The target is a DUF1805 domain-containing protein from unclassified Candidatus Omnitrophota, possibly just one domain of it.

Target sequence: MVLEHKMLKVGSKTVEAICFKIGAKNLIAIRGRRGYVMCGYLDIKTADKFNEAAVIVSGVSTISGMIKGRVFNLSSEAKKLGIYKNQPIRDVLKIIA

Starting minibinder: DNNLTIFFPPVKIGGKPKAMAIFKVDDGVFVVLSDDADDYEKMKKIFNSLYKELKKKSVSETEKILKKTAKKHGWKFMKA

The predicted pose of the binder on its target:
């Protein structure tokens, strides 16, 4: 069941956000041109294997909650973009848009 | 054409890596999932090859095509 799907403005650019229920928890992702932010379902090892700029925010149940969150963990490609642990997601969205 | 986007996030569900494709088209969201993470590259190749065709389909037609494709490969289909 899709709980929420929307395009988010980040300056003159946009990112695509989705939240849907899978099993007992929500899968939440915000996707930009240069990388993506995802809930704890993200497999960081596989994101590294495929050289993807991937960022985890844990403990969130909504897109709004994810946007208000901070980087819990991230891939090597995300680090190369200047993203770091505990960085506000609002700043990450500016980087990946 | 419709506004189809396909996303292949690397996921771990219940501690196990899985292959997943998320399809967003107009007001529909569909998910194809394999319990075999080794299907990740195969899933990407198959659905990327169908992209142009799916861009020309309705939400209903897309659902039917995704169900049929998932069944063919032993993958789960979910209407999210």
């Amino acid at each position: 069941m899709v709980l929420e799907h929307k395009m988010l403005k980040v300056g003159s650019k946009t990112v695509e956000a989705i939240c849907f229920k899978i099993g007992a928890k929500n899968l939440i992702a915000i996707r930009g041109r240069r990388g993506y932010v995802m809930c704890g379902y993200l497999d960081i090892k596989t994101a590294d294997k495929f050289n993807e700029a991937a960022v985890i925010v844990s403990g969130v149940s909504t897109i709004s909650g994810m946007i208000k969150g901070r980087v819990f963990n991230l891939s090597s490609e995300a680090k190369k973009l200047g993203i770091y642990k505990n960085q506000p997601i609002r700043d990450v969205l500016k980087i990946i848009a | 054409d419709n506004n189809l986007t396909i996303f292949f996030p690397p996921v771990k569900i219940g501690g196990k890596p899985k292959a997943m494709a998320i399809f967003k088209v107009d007001d529909g969201v569909f998910v194809v999932l394999s319990d075999d993470a080794d299907d990740y590259e195969k899933m990407k190749k198959i659905f990327n090859s169908l992209y142009k065709e799916l861009k020309k389909k309705s939400v209903s037609e897309t659902e039917k095509i995704l169900k049929k494709t998932a069944k063919k490969h032993g993958w789960k289909f979910m209407k999210a």

All structures and binding effects here were computed rather than measured, so they may be mistaken.

## Variant 1: T5I and E41K

Together, T5I and E41K improved predicted binding. On the binder's first strand, Thr5 had hydrogen-bonded to the target's Glu16, whereas Ile5 lay against His5. In its first helix, Lys41 touched the target's Phe50 just as Glu41 had. The binder's Phe7 also traded contact with the target's Tyr36 for Ile18 and Ala29. Better nonpolar packing may have helped, but neither swap was tested alone. Both were kept.

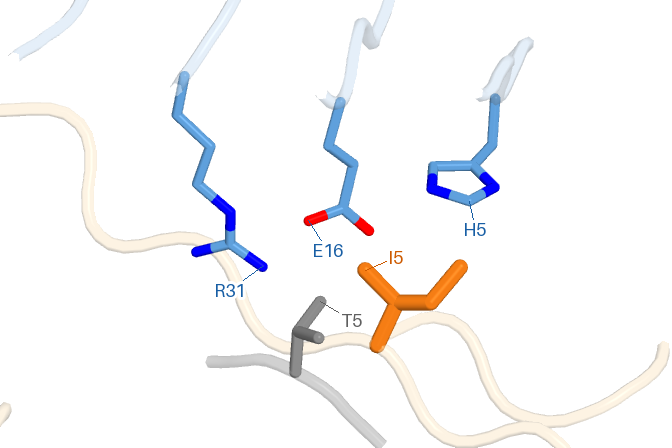
T5I near the target's His5, Glu16 and Arg31, with the old side chain gray, the new one orange and target residues blue. The close-ups each come from a single predicted structure, whose polar contacts are dashed; some don't hold up in repeat predictions, and the text doesn't count them.

## Variant 2: V31T

V31T left predicted binding about unchanged. Threonine has nearly the shape of valine and kept this third-strand position against the target's Phe20. The added hydroxyl brought no evident benefit, and Val31 stayed.

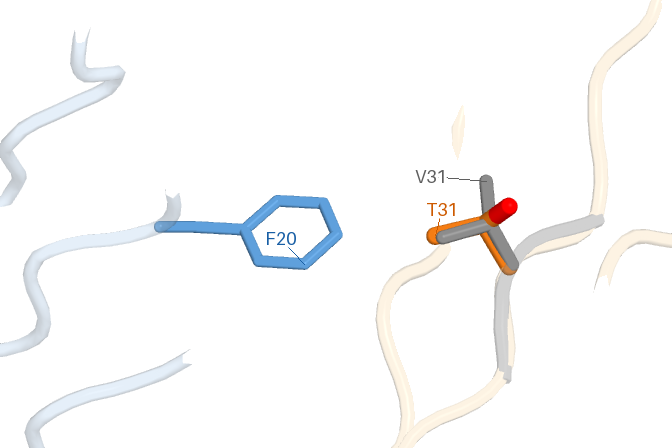
V31T beside the target's Phe20.

## Variant 3: T62V

With T62V, predicted binding was greatly reduced, and the swap was dropped. Neither residue at this site in the binder's second helix made lasting contact with the target. Small shifts around the binder's Ile5 and Lys24 did not explain so large a loss.

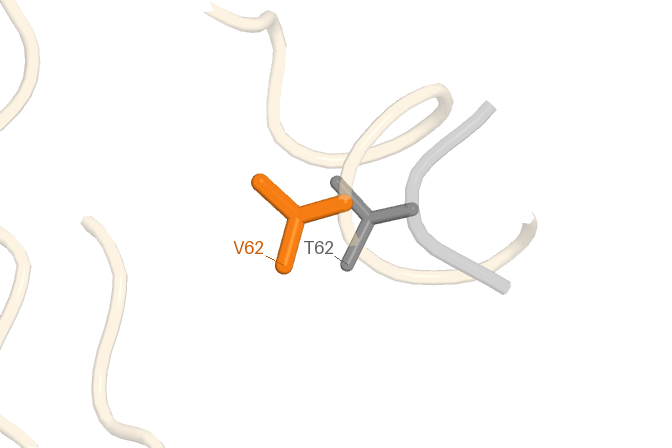
T62V, with no target residue near enough to draw.

## Variant 4: F7H and Y40I

Combining F7H with Y40I sharply reduced predicted binding, and no reliable bound arrangement emerged. The binder's Phe7 had rested on the target's Ile18, Ala29 and Arg31. Its Tyr40, in the first helix, had touched the target's Phe50 and hydrogen-bonded to Glu52. Histidine is smaller and more polar than phenylalanine, while isoleucine lacks tyrosine's ring and hydroxyl, so either swap could have been responsible. Neither was kept.

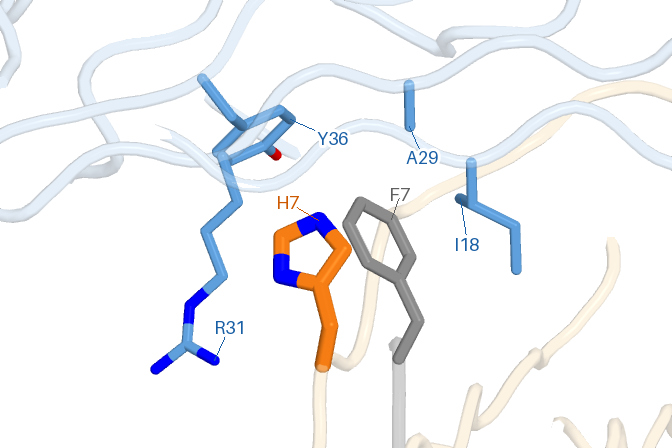
F7H with the target's Ile18, Ala29, Arg31 and Tyr36.

## Variant 5: F7L and V11L

Predicted binding was heavily reduced by F7L plus V11L, and both were discarded. Leu7 held none of the target contacts of Phe7, suggesting that a flat ring suited that surface better. Further along the first strand, Val11 had touched only the target's Tyr41, while Leu11 also reached Leu27 and Met38. The binder's Pro9 and Pro10 changed partners too, so the larger side chain may have displaced the strand.

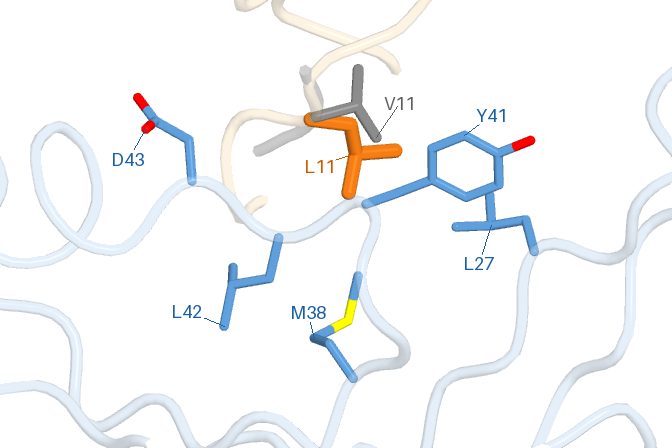
V11L among the target's Leu27, Met38, Tyr41, Leu42 and Asp43.

## Variant 6: V11W and K41L

The pair V11W and K41L reduced predicted binding by a wide margin and was not retained. The binder's Trp11 spread over the target's Ile22, Leu27, Met38 and Tyr41, while its Leu41 preserved the contact with Phe50. A larger residue at position 11 had again touched more of the target in a poorer design. Crowding was a plausible cause, though the second swap left this uncertain.

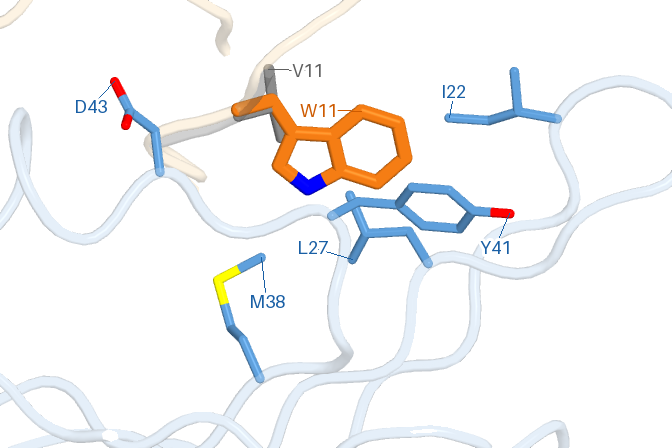
V11W with the target's Ile22, Leu27, Met38 and Tyr41.

## Variant 7: F7W

On its own, F7W improved predicted binding. Tryptophan retained phenylalanine's contacts with the target's Ile18, Ala29 and Arg31 and extended to Glu16 and Ile30. Its broader ring probably covered more of this sheet surface, including the nonpolar stems of the charged side chains. This variant became the best design so far.

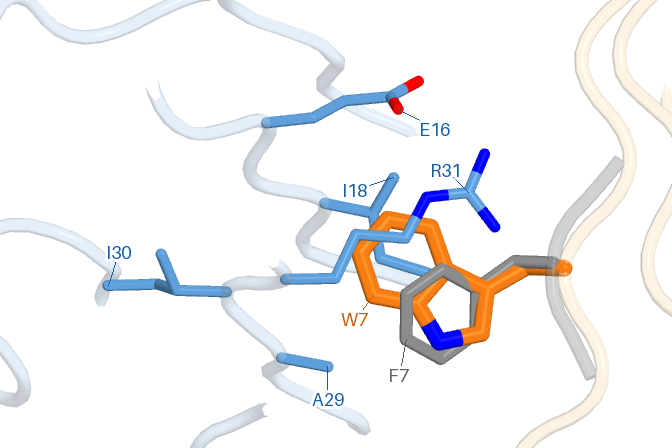
F7W against the target's Glu16, Ile18, Ala29, Ile30 and Arg31.

## Variant 8: P9L and K16R

P9L and K16R together gave improved predicted binding, and both were carried forward. The binder's Leu9 met the same target residues as Pro9, namely Leu27 and Met38, and the adjacent Pro10 gained contact with the target's Ala47. Position 16, on the binder's second strand, had no persistent partner on the target either way. Leucine may have fitted the hydrophobic patch or the strand geometry better, but its effect was not separated from that of Arg16.

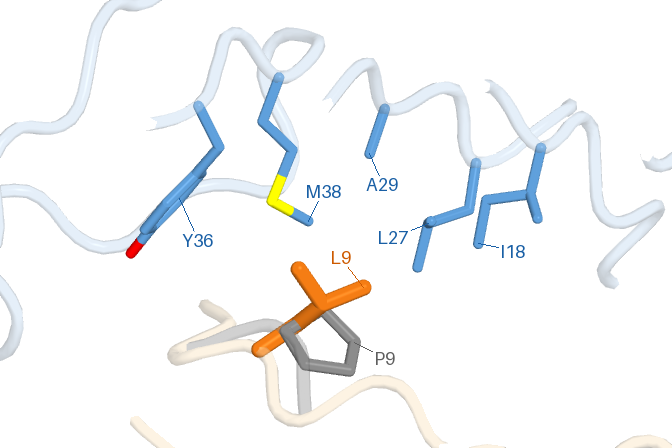
P9L near the target's Ile18, Leu27, Ala29, Tyr36 and Met38.

## Variant 9: I5K and W7Y

Under I5K and W7Y, predicted binding was strongly reduced. The binder's Lys5 touched the target's Glu16 instead of His5. Its Tyr7 hydrogen-bonded to both of those residues but lost tryptophan's contacts with Ala17, Ala29 and Ile30, and its Leu9 left the target's Leu27. The new polar interactions may not have repaid the lost nonpolar packing. Both swaps were rejected, with their separate effects unknown.

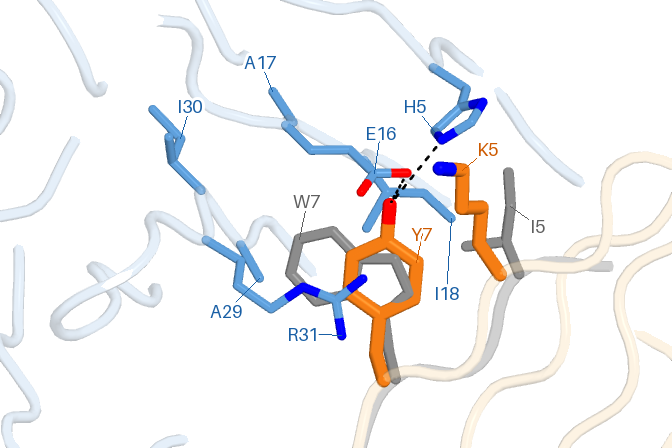
W7Y and I5K with the target's His5, Glu16, Ile18, Ala29 and Arg31.

## Variant 10: W7F

Reversing the earlier swap with W7F left predicted binding essentially unchanged. Phe7 gave up the target's Ala17 and Ile30 but held Glu16, Ile18, Ala29 and Arg31, while the binder's Leu9 now reached Ala29 as well. Leucine may have compensated for the smaller ring, which would make tryptophan's advantage dependent on its neighbors. Trp7 remained in the best design so far.

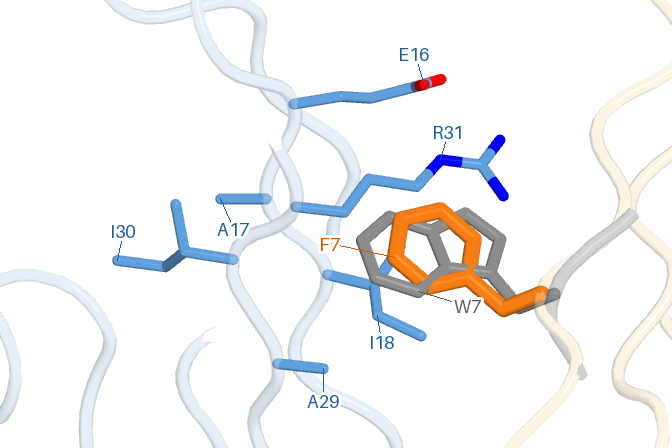
W7F over the target's Glu16, Ala17, Ile18, Ala29, Ile30 and Arg31.

## Variant 11: K72E

Predicted binding was effectively unchanged by K72E, which was not adopted. This position in the binder's second helix engaged the target with neither charge, consistent with the reversal mattering little.

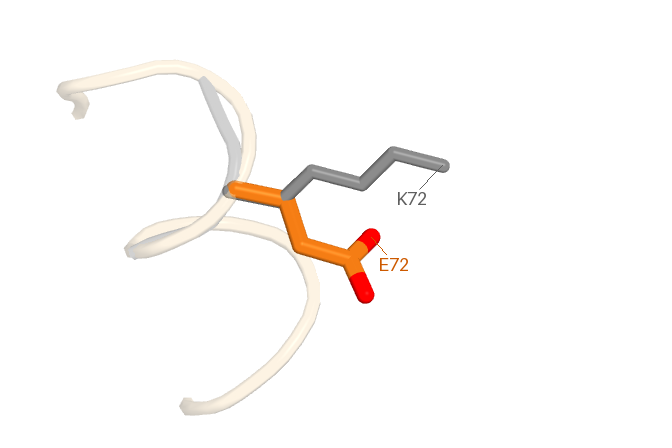
K72E, with no target residue within drawing range.

## Variant 12: K55R and L66I

K55R with L66I made no appreciable difference to predicted binding. These conservative swaps, in the binder's first and second helices respectively, had no sustained target contact before or after. Neither was carried forward.

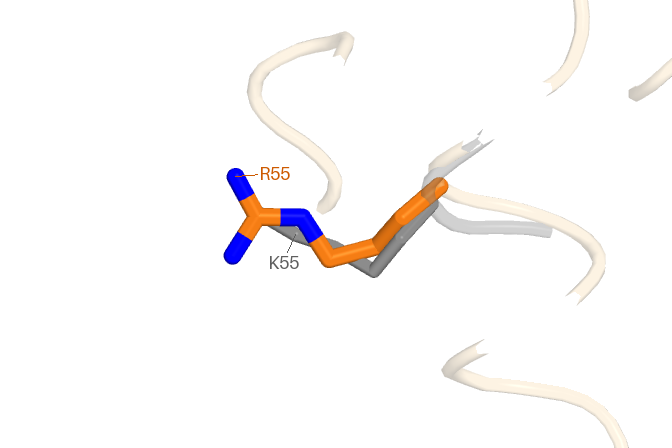
K55R, with no target residue close enough to show.

## Variant 13: I13T and K41Q

After I13T and K41Q, predicted binding stayed about the same. The binder's Thr13, on the first strand, still leaned on the target's Tyr41, and its Gln41 still met Phe50. These contacts apparently tolerated neutral polar side chains, but the best design so far kept Ile13 and Lys41.

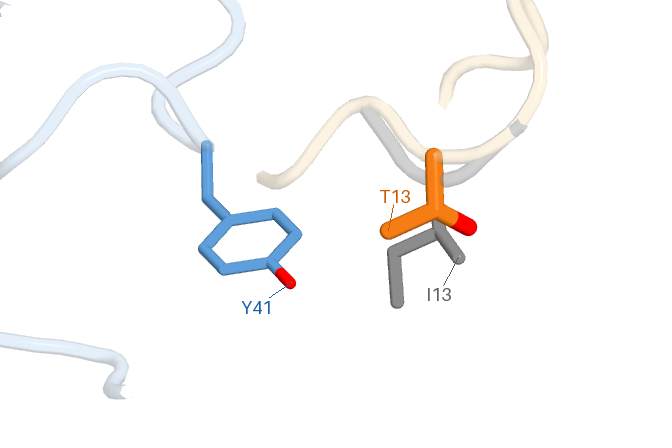
I13T next to the target's Tyr41.

## Variant 14: K12M and K41L

K12M and K41L also left predicted binding roughly unchanged and were set aside. Like Lys12, the binder's Met12 touched the target's Asp43 and made a backbone-to-backbone hydrogen bond with Tyr41, a bond that needs no particular side chain. The binder's Leu41 stayed against Phe50. Its acceptance here pointed toward Trp11 as the trouble in variant 6, although the surrounding sequence differed.

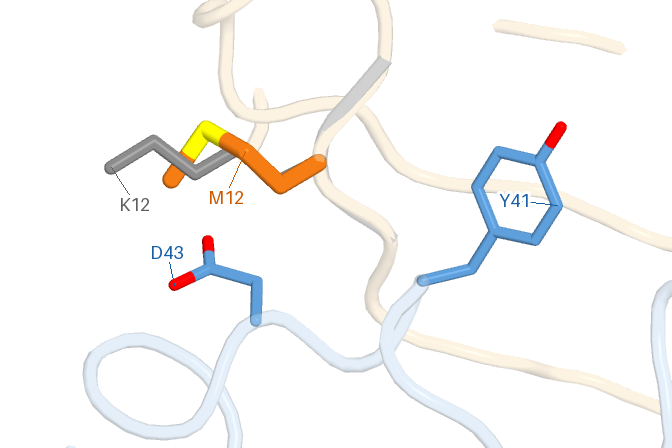
K12M alongside the target's Tyr41 and Asp43.

## Variant 15: V29Y

V29Y reduced predicted binding and was not kept. On the binder's third strand, Val29 had nestled against the target's Val2, Leu3 and Phe20. Tyr29 kept Val2 and hydrogen-bonded to His5, but lost Leu3 and Phe20. The binder's Ile5, Trp7 and Leu9 each lost a contact too, although Trp7 gained a hydrogen bond to the target's Glu16. The bulky ring probably disturbed a fit that suited compact valine.

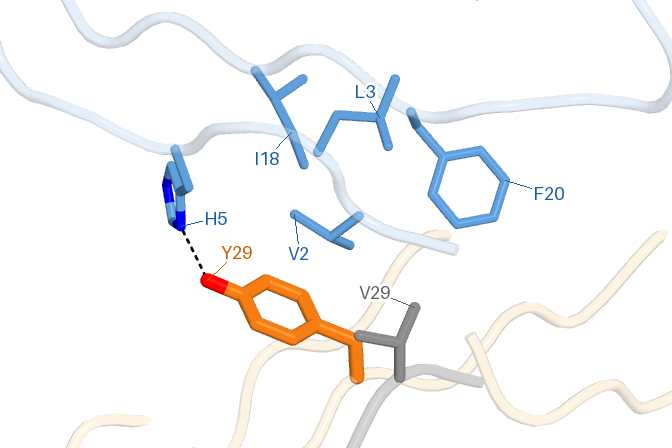
V29Y among the target's Val2, Leu3, His5, Ile18 and Phe20.

## Variant 16: P10E

With P10E, predicted binding was severely reduced, and the binder could no longer be placed on the target with confidence. The binder's Pro10 had sat among the target's Tyr36, Leu42, Thr46 and Ala47, with a backbone hydrogen bond to Asp43. Glutamate likely removed useful rigidity and put a negative charge into a largely nonpolar site beside an aspartate. Proline was retained.

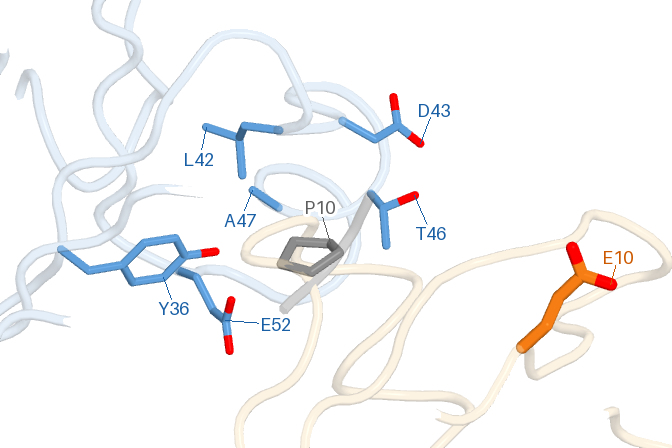
P10E, overlaid on the earlier design's pose, near the target's Tyr36, Leu42, Asp43, Thr46 and Ala47.

## The resulting design

The best design overall was variant 8, carrying T5I, F7W, P9L, K16R and E41K. Its predicted binding was greatly improved over the start, with a confidently modelled interface.

Final sequence: DNNLIIWFLPVKIGGRPKAMAIFKVDDGVFVVLSDDADDYKKMKKIFNSLYKELKKKSVSETEKILKKTAKKHGWKFMKA

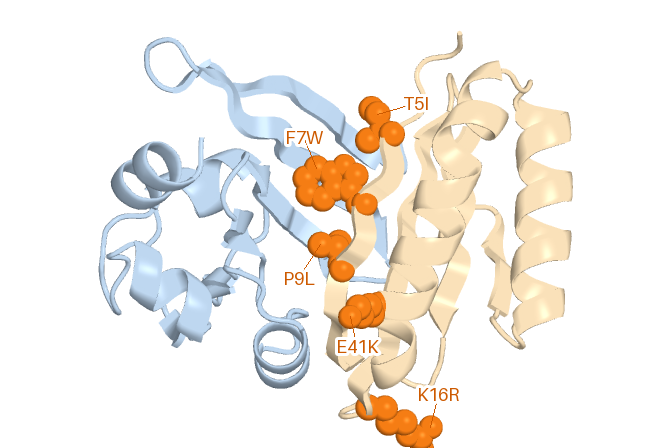
The final complex, with the target pale blue, the binder pale orange and side chains that differ from the start as orange spheres.

The predictions favored a binder anchored by its first strand, with backbone hydrogen bonds from positions 6, 10 and 12 to the target's Arg31, Asp43 and Tyr41. They favored tryptophan or phenylalanine at position 7 over the target's Ile18 and Ala29, and proline at 10. Leucine at 9, against the target's Leu27 and Met38, and isoleucine at 5 each arrived as part of an improving pair.

Around the target's Phe20, compact residues suited the binder: valine at 29, and valine or threonine at 31. In the final model, the binder's Tyr40 lay against the target's Phe50, and its Asp38 and Lys44 formed salt bridges with Lys49 and Glu52, though none of these was tested alone. Binder positions 12, 13 and 41 appeared tolerant.

The predictions argued against glutamate at binder position 10, tyrosine at 29 and, for reasons the contacts did not reveal, valine at 62. On the weaker evidence of paired swaps, they also disfavored enlarging Val11, putting histidine, leucine or tyrosine at 7, and trading nonpolar packing for extra hydrogen bonds.